Side-chain substitutions in a minibinder against YiaG

The starting design was an 85-residue minibinder of helices and strands, with no reliably predicted way of sitting on its target, the DNA-binding transcriptional regulator YiaG from Alphaproteobacteria. All structures and outcomes described here were computed by structure prediction, not measured.

The target sequence was: MTITPYHYTECGLDDVWIEGIELHVDLAGKAVYRIPNFPGLHREIARSIVCDGVGMTGPELRFLRTELGLTQQELGNILHVEALTISRWERGENPIHQNAMTVIRLLAVERLKLEEIGIERISRQSVSDAKSARVVVDGTDPENYRAQRKVA

The starting binder sequence was: GPDPALYEVVEVESDDVDAAFQEVFDRTKEAVERITGNKGLMIPPDPPDSPEDQMAILFARAGRINLETVTSPDKIVLTAIIRKN

Predicted structure:
Amino acid sequence: MTITPYHYTECGLDDVWIEGIELHVDLAGKAVYRIPNFPGLHREIARSIVCDGVGMTGPELRFLRTELGLTQQELGNILHVEALTISRWERGENPIHQNAMTVIRLLAVERLKLEEIGIERISRQSVSDAKSARVVVDGTDPENYRAQRKVA
Amino acid sequence: GPDPALYEVVEVESDDVDAAFQEVFDRTKEAVERITGNKGLMIPPDPPDSPEDQMAILFARAGRINLETVTSPDKIVLTAIIRKN
Repeated sequence: MTITPYHYTECGLDDVWIEGIELHVDLAGKAVYRIPNFPGLHREIARSIVCDGVGMTGPELRFLRTELGLTQQELGNILHVEALTISRWERGENPIHQNAMTVIRLLAVERLKLEEIGIERISRQSVSDAKSARVVVDGTDPENYRAQRKVA
Repeated sequence: GPDPALYEVVEVESDDVDAAFQEVFDRTKEAVERITGNKGLMIPPDPPDSPEDQMAILFARAGRINLETVTSPDKIVLTAIIRKN
């Protein structure tokens, strides 16, 4: 039976929803959601941003950076910019450079072992105008989370 | 359930999401440092990334932590399951 989608704001993105996780009732009679396998969930969200996203928002940059285990200083070292530049991009104060989007997408593909995707497609997706989309994650099998982007 | 010979479990329950994440971070960091002998796990403090960033970075770098949540409108339970090997 269908379960109400869970609004997963804990990752720092404001339009990610998980479907198919079951409501449970705790000993006090309260409804709770159990969300297992955060590494698998976050890897699939990262795949959606990298492989299916258009442009990149500041929060999406932050999400990918932290999933890669990088501080702003460390990412800045890779991109040859200052940590403050990364911070400003992530807070939306300055537009993210298109080459930076390309590099972080390529880095994520390599380190998170995402699906094979060609540099030409990554370059086409790394445009200056980010397009927000609702990300809906099928959570019926926590060992195989799958995200789809939905245009509003 | 995780075998205590192979896993260490940190569980935090709170009505304050930020406090819960901070506590699970602190206790998980301590456990990982003890298990690994403090090798290369450290999160740089200056200028500090937010606590949420530090937590996400810890989980990504450690490579041995599975996190589970149980949420309701008025509480959260965070369970970190840490592989000892």

Each mutant was made from the working design, the best sequence up to that point, and compared with it.

The first mutant carried tryptophan in place of Asp49, in a binder loop, and leucine in place of Ile65, on the binder's second strand. It scored below the starting design. One substitution traded a small acid for a large aromatic ring, and the other moved the branch point of an aliphatic side chain. Neither sequence could be placed on the target with confidence, so no contact explained the difference.

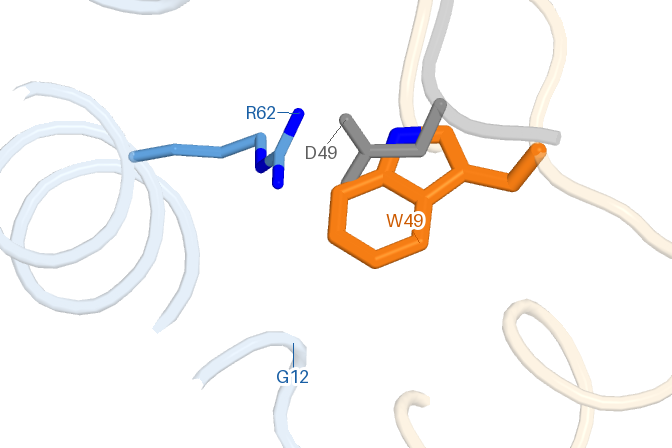
Tryptophan in place of Asp49 near target Gly12 and Arg62, with the old binder overlaid on the new pose, the old side chain gray, the new one orange and target residues blue. In every panel, a dashed line is a polar contact in that particular model; only those that persist from model to model count as bonds in the text.

Tyrosine in place of both Ile57, in the binder's second helix, and Asp74, in a loop, also underperformed in silico. Tyrosine offers a broad ring and a hydroxyl group, but the binder's position stayed uncertain, and neither ring could be assigned a partner.

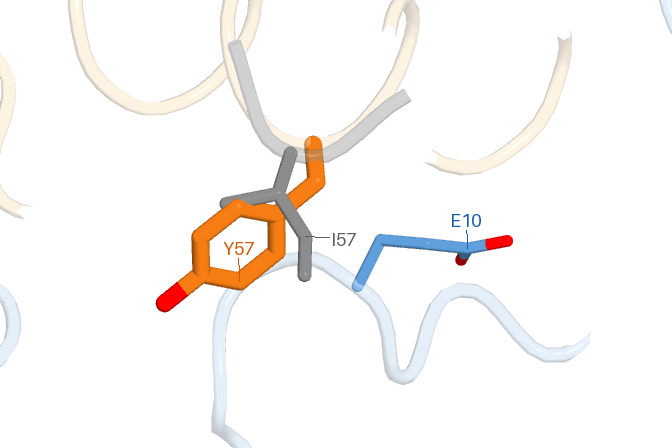
Tyrosine in place of Ile57 near target Glu10, with the old binder overlaid on the new pose.

With tryptophan in place of Asp53, in the second helix, the binder again scored below the starting design. The substitution removed a charge and added hydrophobic surface without producing a dependable pose, leaving the cause unclear. The starting sequence remained the working design.

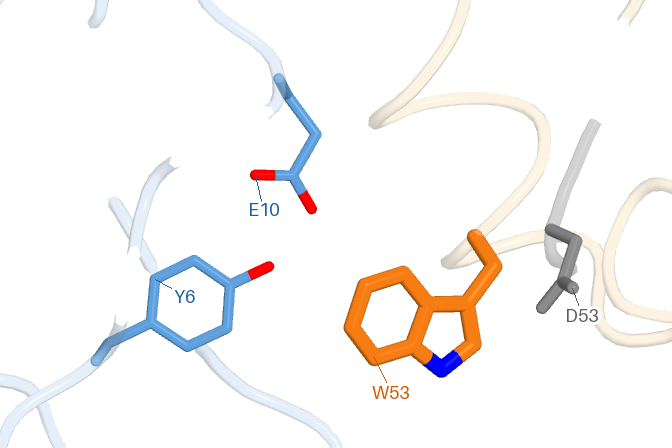
Tryptophan in place of Asp53 near target Tyr6 and Glu10, with the old binder overlaid on the new pose.

Proline in place of Ile43, in a loop, together with asparagine in place of Ala56, in the second helix, outperformed the starting design in silico by a wide margin. The binder now took up a well-defined position. Its Pro43 rested against target Thr71, while its Asn56 hydrogen-bonded to target His42 and lay against Thr66. Proline restricts a loop's backbone, and asparagine supplies a polar group that alanine lacks. Either might have helped settle the pose, but their effects could not be separated. Both were carried forward.

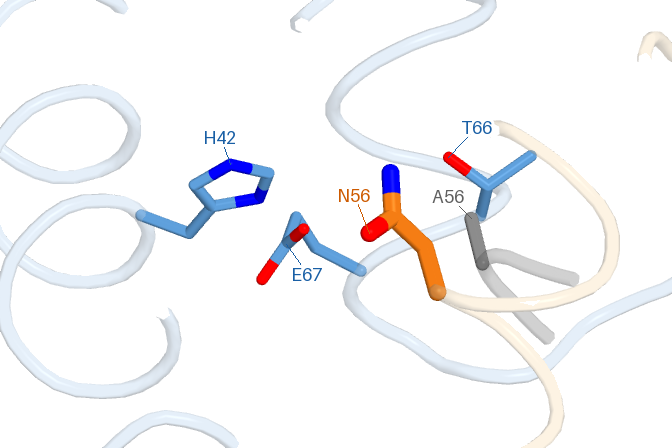
Asparagine in place of Ala56, with target His42, Thr66 and Glu67.

On the second strand, leucine in place of Glu68 and lysine in place of Thr69 gave a mutant that scored below the new working design. Glu68 had formed a salt bridge with target Arg34 and touched Pro36, whereas the leucine found no consistent partner. Thr69 had lain against target Ile35 and Phe38, with a backbone hydrogen bond to Ile35, and the lysine kept only the Phe38 contact. Such backbone bonds join strands edge to edge, so disturbed pairing was a plausible cause, although this mutant alone could not show which substitution was responsible.

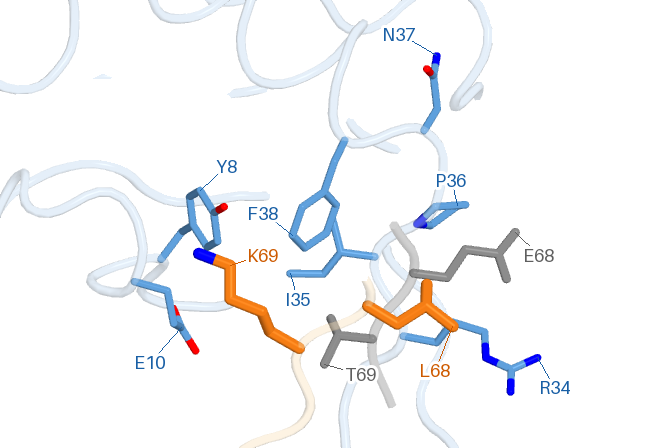
Lysine in place of Thr69 and leucine in place of Glu68, with target Arg34, Ile35, Pro36 and Phe38 among the residues drawn.

Tyrosine in place of Ile65, on the same strand, scored far below the working design. The isoleucine had only grazed target Pro39, yet with tyrosine the binder no longer had a clear position on the target. The loss of so light a contact hardly accounted for the drop.

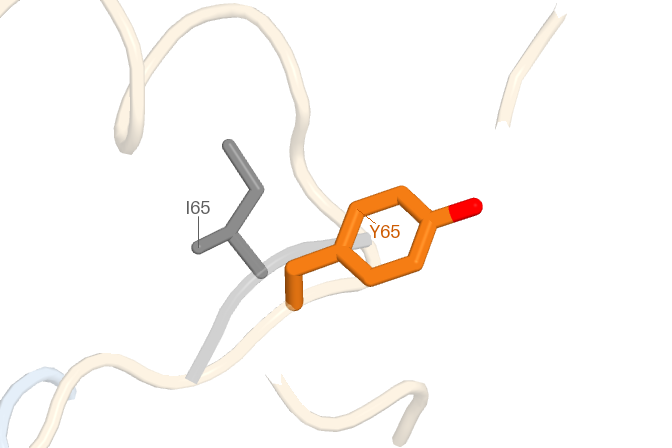
Tyrosine in place of Ile65, with no target residue near enough to be drawn.

Phenylalanine in place of Ile65 likewise underperformed severely in silico, and the pose again became uncertain. Because phenylalanine lacks tyrosine's hydroxyl, that group could not have been the whole problem. The β-branched isoleucine may have supported the binder's own strand or its internal packing. This reading also fitted the earlier leucine mutant, though that one carried a second substitution. Ile65 was retained.

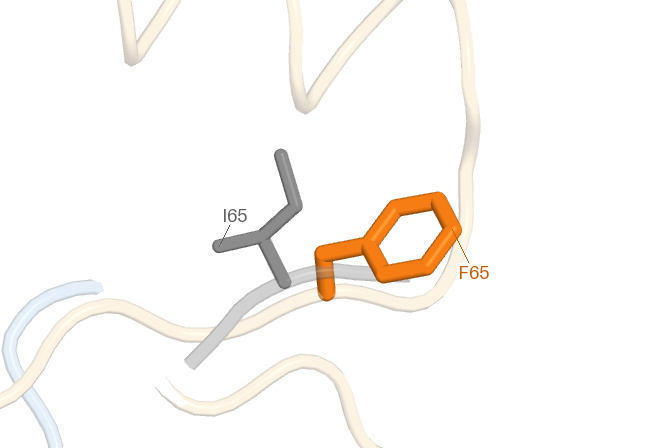
Phenylalanine in place of Ile65, overlaid on the earlier design's pose, with no target residue near enough to be drawn.

Glutamine in place of Glu52, in the second helix, scored above the working design. Both side chains made only glancing contact with target Glu10, and elsewhere binder Thr69 ceased to pack against target Ile35, so the contacts offered no direct explanation. Exchanging an acid for a neutral amide of similar size may have eased repulsion from Glu10. Gln52 joined the working design.

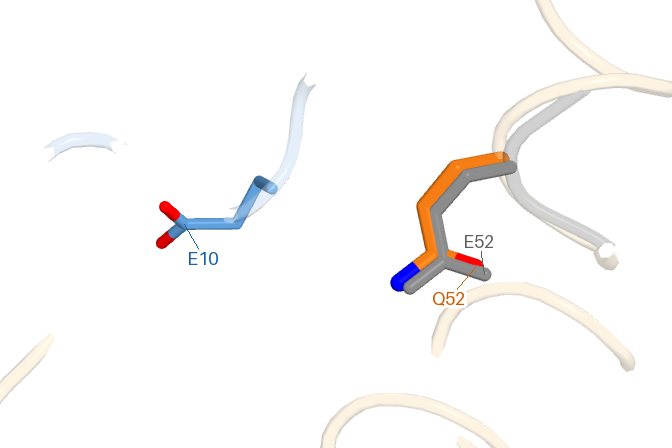
Glutamine in place of Glu52, beside target Glu10.

Methionine in place of Thr69 greatly outperformed that design in silico. The backbone hydrogen bond to target Ile35 persisted, and the longer side chain now lay against target Tyr6, Tyr8, Glu10 and Phe38. Methionine is flexible and uncharged, and its sulfur sits well against aromatic rings, so it probably filled a largely aromatic pocket for which threonine was too short and lysine too polar. The gain came despite the loss of a salt bridge between binder Asp53 and target Arg62. Met69 was kept.

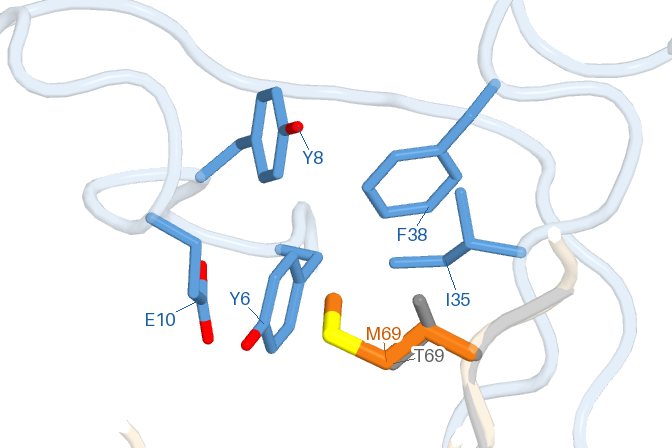
Methionine in place of Thr69, among target Tyr6, Tyr8, Glu10, Ile35 and Phe38.

The next mutant combined aspartate in place of Pro48, in a loop, with methionine in place of Phe59, in the second helix, and it scored above the working design. Pro48 had leaned on target Arg62, whereas the aspartate hydrogen-bonded to target Ser87 and formed a salt bridge with Arg91. Met59 settled against target Pro39, which the phenylalanine had only brushed. Elsewhere, binder Arg61 gained contact with target Gly69, and binder Asn56 lost its hydrogen bonds to target His42 and Glu67, suggesting that those bonds were dispensable. The benefit could have come from the new charge pair, the more pliable side chain or both. The two substitutions were carried forward together.

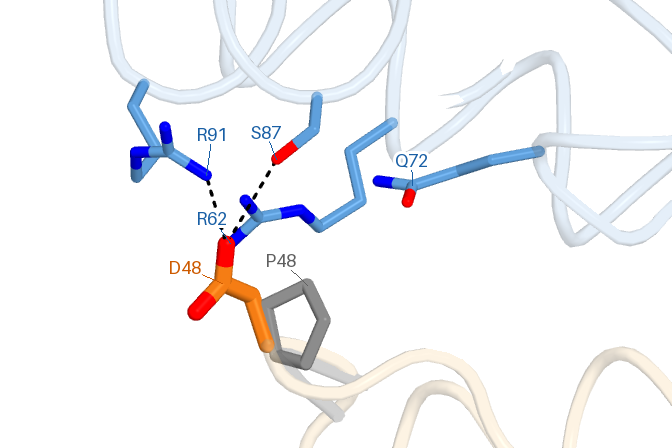
Aspartate in place of Pro48, with target Arg62, Gln72, Ser87 and Arg91.

Glutamate in place of both Asp46 and Asp74, each in a loop, scored about level with the working design. Glu74 preserved the salt bridge to target Lys30. Glu46 lost the aspartate's salt bridge to target Arg65, but stayed against Thr71 and Gln72 and hydrogen-bonded to the backbone of Gln73 as well as Gln72. Neighboring contacts shifted too: binder Asp49 parted from target Arg65, and binder Asp48 gained a hydrogen bond to target Gln72. The gains and losses appeared to cancel, and the aspartates stayed.

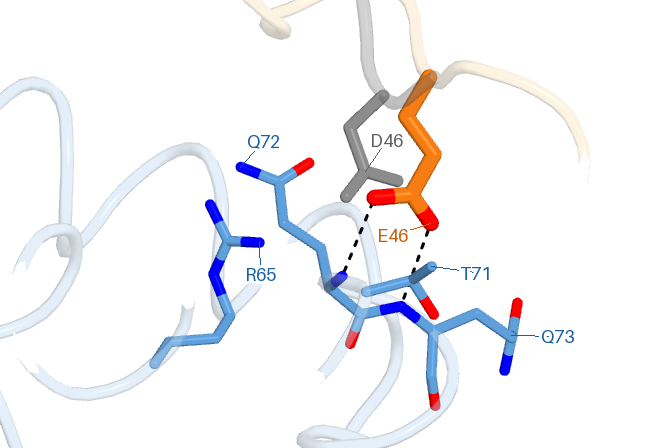
Glutamate in place of Asp46, with target Arg65, Thr71, Gln72 and Gln73.

In the second helix, glutamate in place of both Ile57 and Arg61 underperformed in silico. Ile57 had covered target Thr66 and Gly69, while Arg61 had hydrogen-bonded to the Gly69 backbone and formed a salt bridge with target Glu74. Both glutamates still touched Gly69, but each brought a negative charge close to Glu74, and binder Asn56 lost its contact with Thr66. Turning attraction into repulsion was the likeliest cause, though the share of each substitution was unknown.

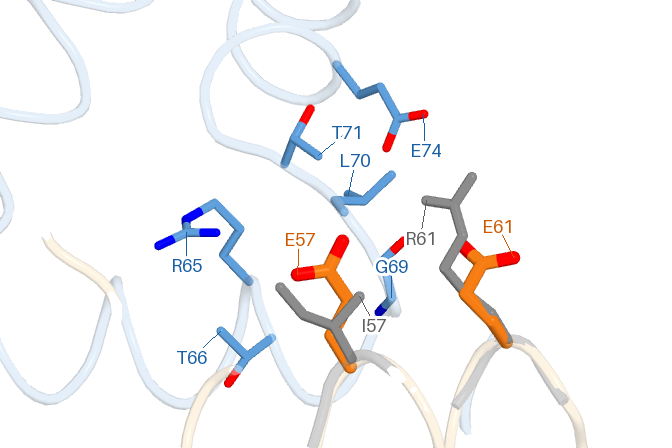
Glutamate in place of Ile57 and Arg61, with target Thr66, Gly69 and Glu74 among the residues drawn.

Leucine in place of Glu68, this time alone, made no appreciable difference in silico. The salt bridge to target Arg34 disappeared, but leucine lay against Arg34 and Pro36 as glutamate had. Packing therefore seemed sufficient here. This cast suspicion on Lys69 in the earlier double mutant, although the surrounding sequence had since changed. The working design kept Glu68.

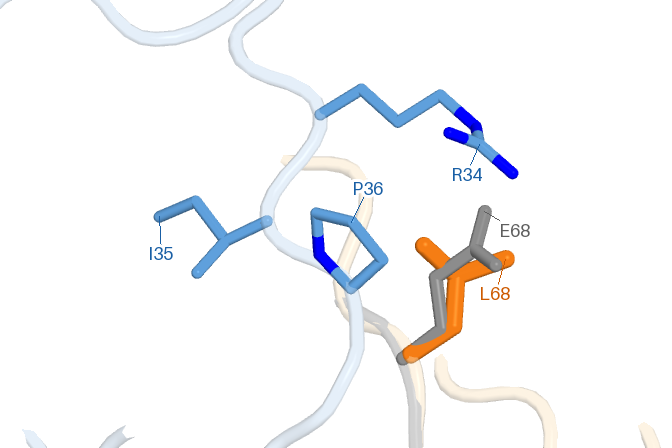
Leucine in place of Glu68, with target Arg34, Ile35 and Pro36.

A mutant with serine in place of Val17, in the first helix, also scored on a par with the working design. Valine and serine alike scarcely reached target Glu10. Binder Gln52 gained hydrogen bonds to target Tyr8 and the Cys11 backbone, while binder Asp48 lost its bond to target Ser87 and binder Val70 drew away from target Val32. Position 17 appeared peripheral to the interface, and the serine was not adopted.

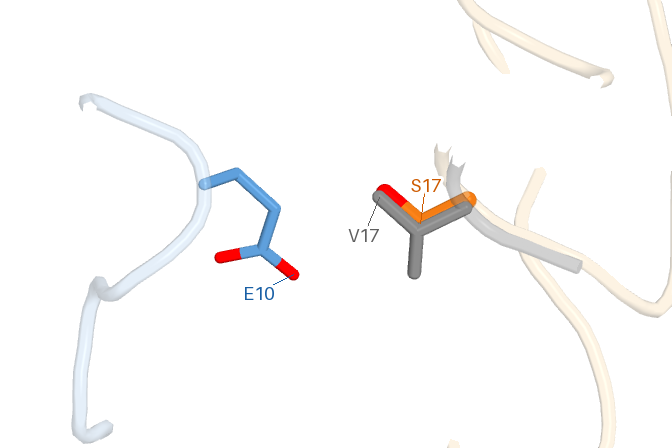
Serine in place of Val17, near target Glu10.

Phenylalanine in place of Leu67 and arginine in place of Met69, both on the second strand, scored far below the working design. Like leucine, Phe67 lay against target Phe38 and shared a backbone hydrogen bond with it. Arg69 kept the backbone bond to target Ile35 and added a salt bridge with Glu10 and a hydrogen bond to Tyr6, but no longer packed against Tyr6 or Tyr8. Binder Asn56 and Glu68 also lost some packing. As with lysine, a charge seemed poorly suited to this aromatic pocket, where new polar bonds might not repay the cost of shedding water. A penalty from the bulkier Phe67 could not be excluded.

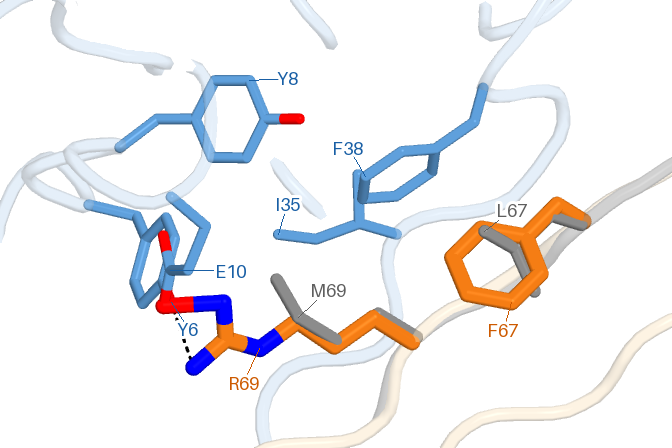
Arginine in place of Met69 and phenylalanine in place of Leu67, with target Tyr6, Tyr8, Glu10, Ile35 and Phe38.

Asparagine in place of Asp46 roughly matched the working design in silico. The neutral loop residue gave up the salt bridge to target Arg65 and the packing against Thr71 and Gln72, leaving a hydrogen bond to Gln72. Binder Asp48 gained hydrogen bonds to target Arg62 and Gln72, which may have compensated. A charge at position 46 thus appeared optional, and the working design was left unchanged.

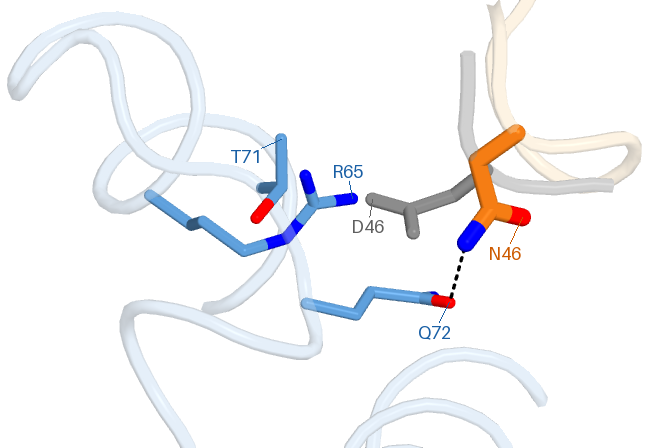
Asparagine in place of Asp46, with target Arg65, Thr71 and Gln72.

The best design overall carried Pro43, Asp48, Gln52, Asn56, Met59 and Met69. It scored far above the starting design, and its interface was predicted with confidence.

Its sequence was: GPDPALYEVVEVESDDVDAAFQEVFDRTKEAVERITGNKGLMPPPDPDDSPQDQMNILMARAGRINLEMVTSPDKIVLTAIIRKN

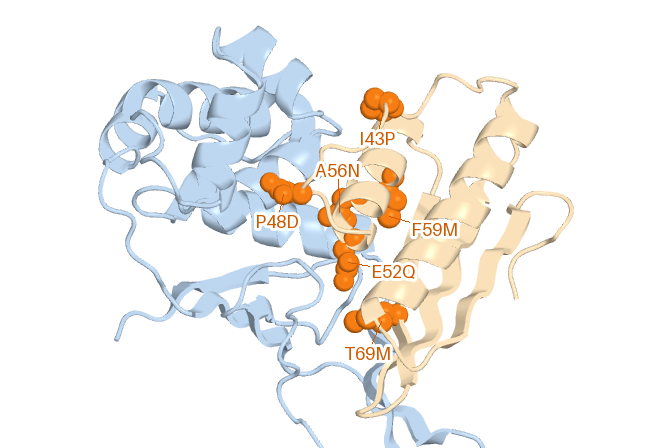
The whole final complex, with the target pale blue, the binder pale orange and the side chains that differ from the start as orange spheres.

Taken together, the predictions favored a binder whose second strand paired with the target, the backbones of Leu67, Met69 and Thr71 bonding to target Phe38, Ile35 and Tyr33, respectively. The clearest gain from one side chain came at position 69, from a long, flexible, nonpolar residue among target Tyr6, Tyr8 and Phe38. Along the second helix, the favored design had a neutral amide at 52 near target Glu10, nonpolar packing at 57 and a positive charge at 61 facing target Glu74. Its acidic loop residues met target Lys30, Arg65 and Arg91. Proline at 43 with asparagine at 56, and aspartate at 48 with methionine at 59, were supported only as pairs.

The predictions tolerated serine at binder position 17, glutamate or asparagine at 46, leucine at 68 and glutamate at 74. They argued strongly against phenylalanine or tyrosine at 65 and, on the evidence of double mutants, against a positive charge at 69 or acids at 57 and 61.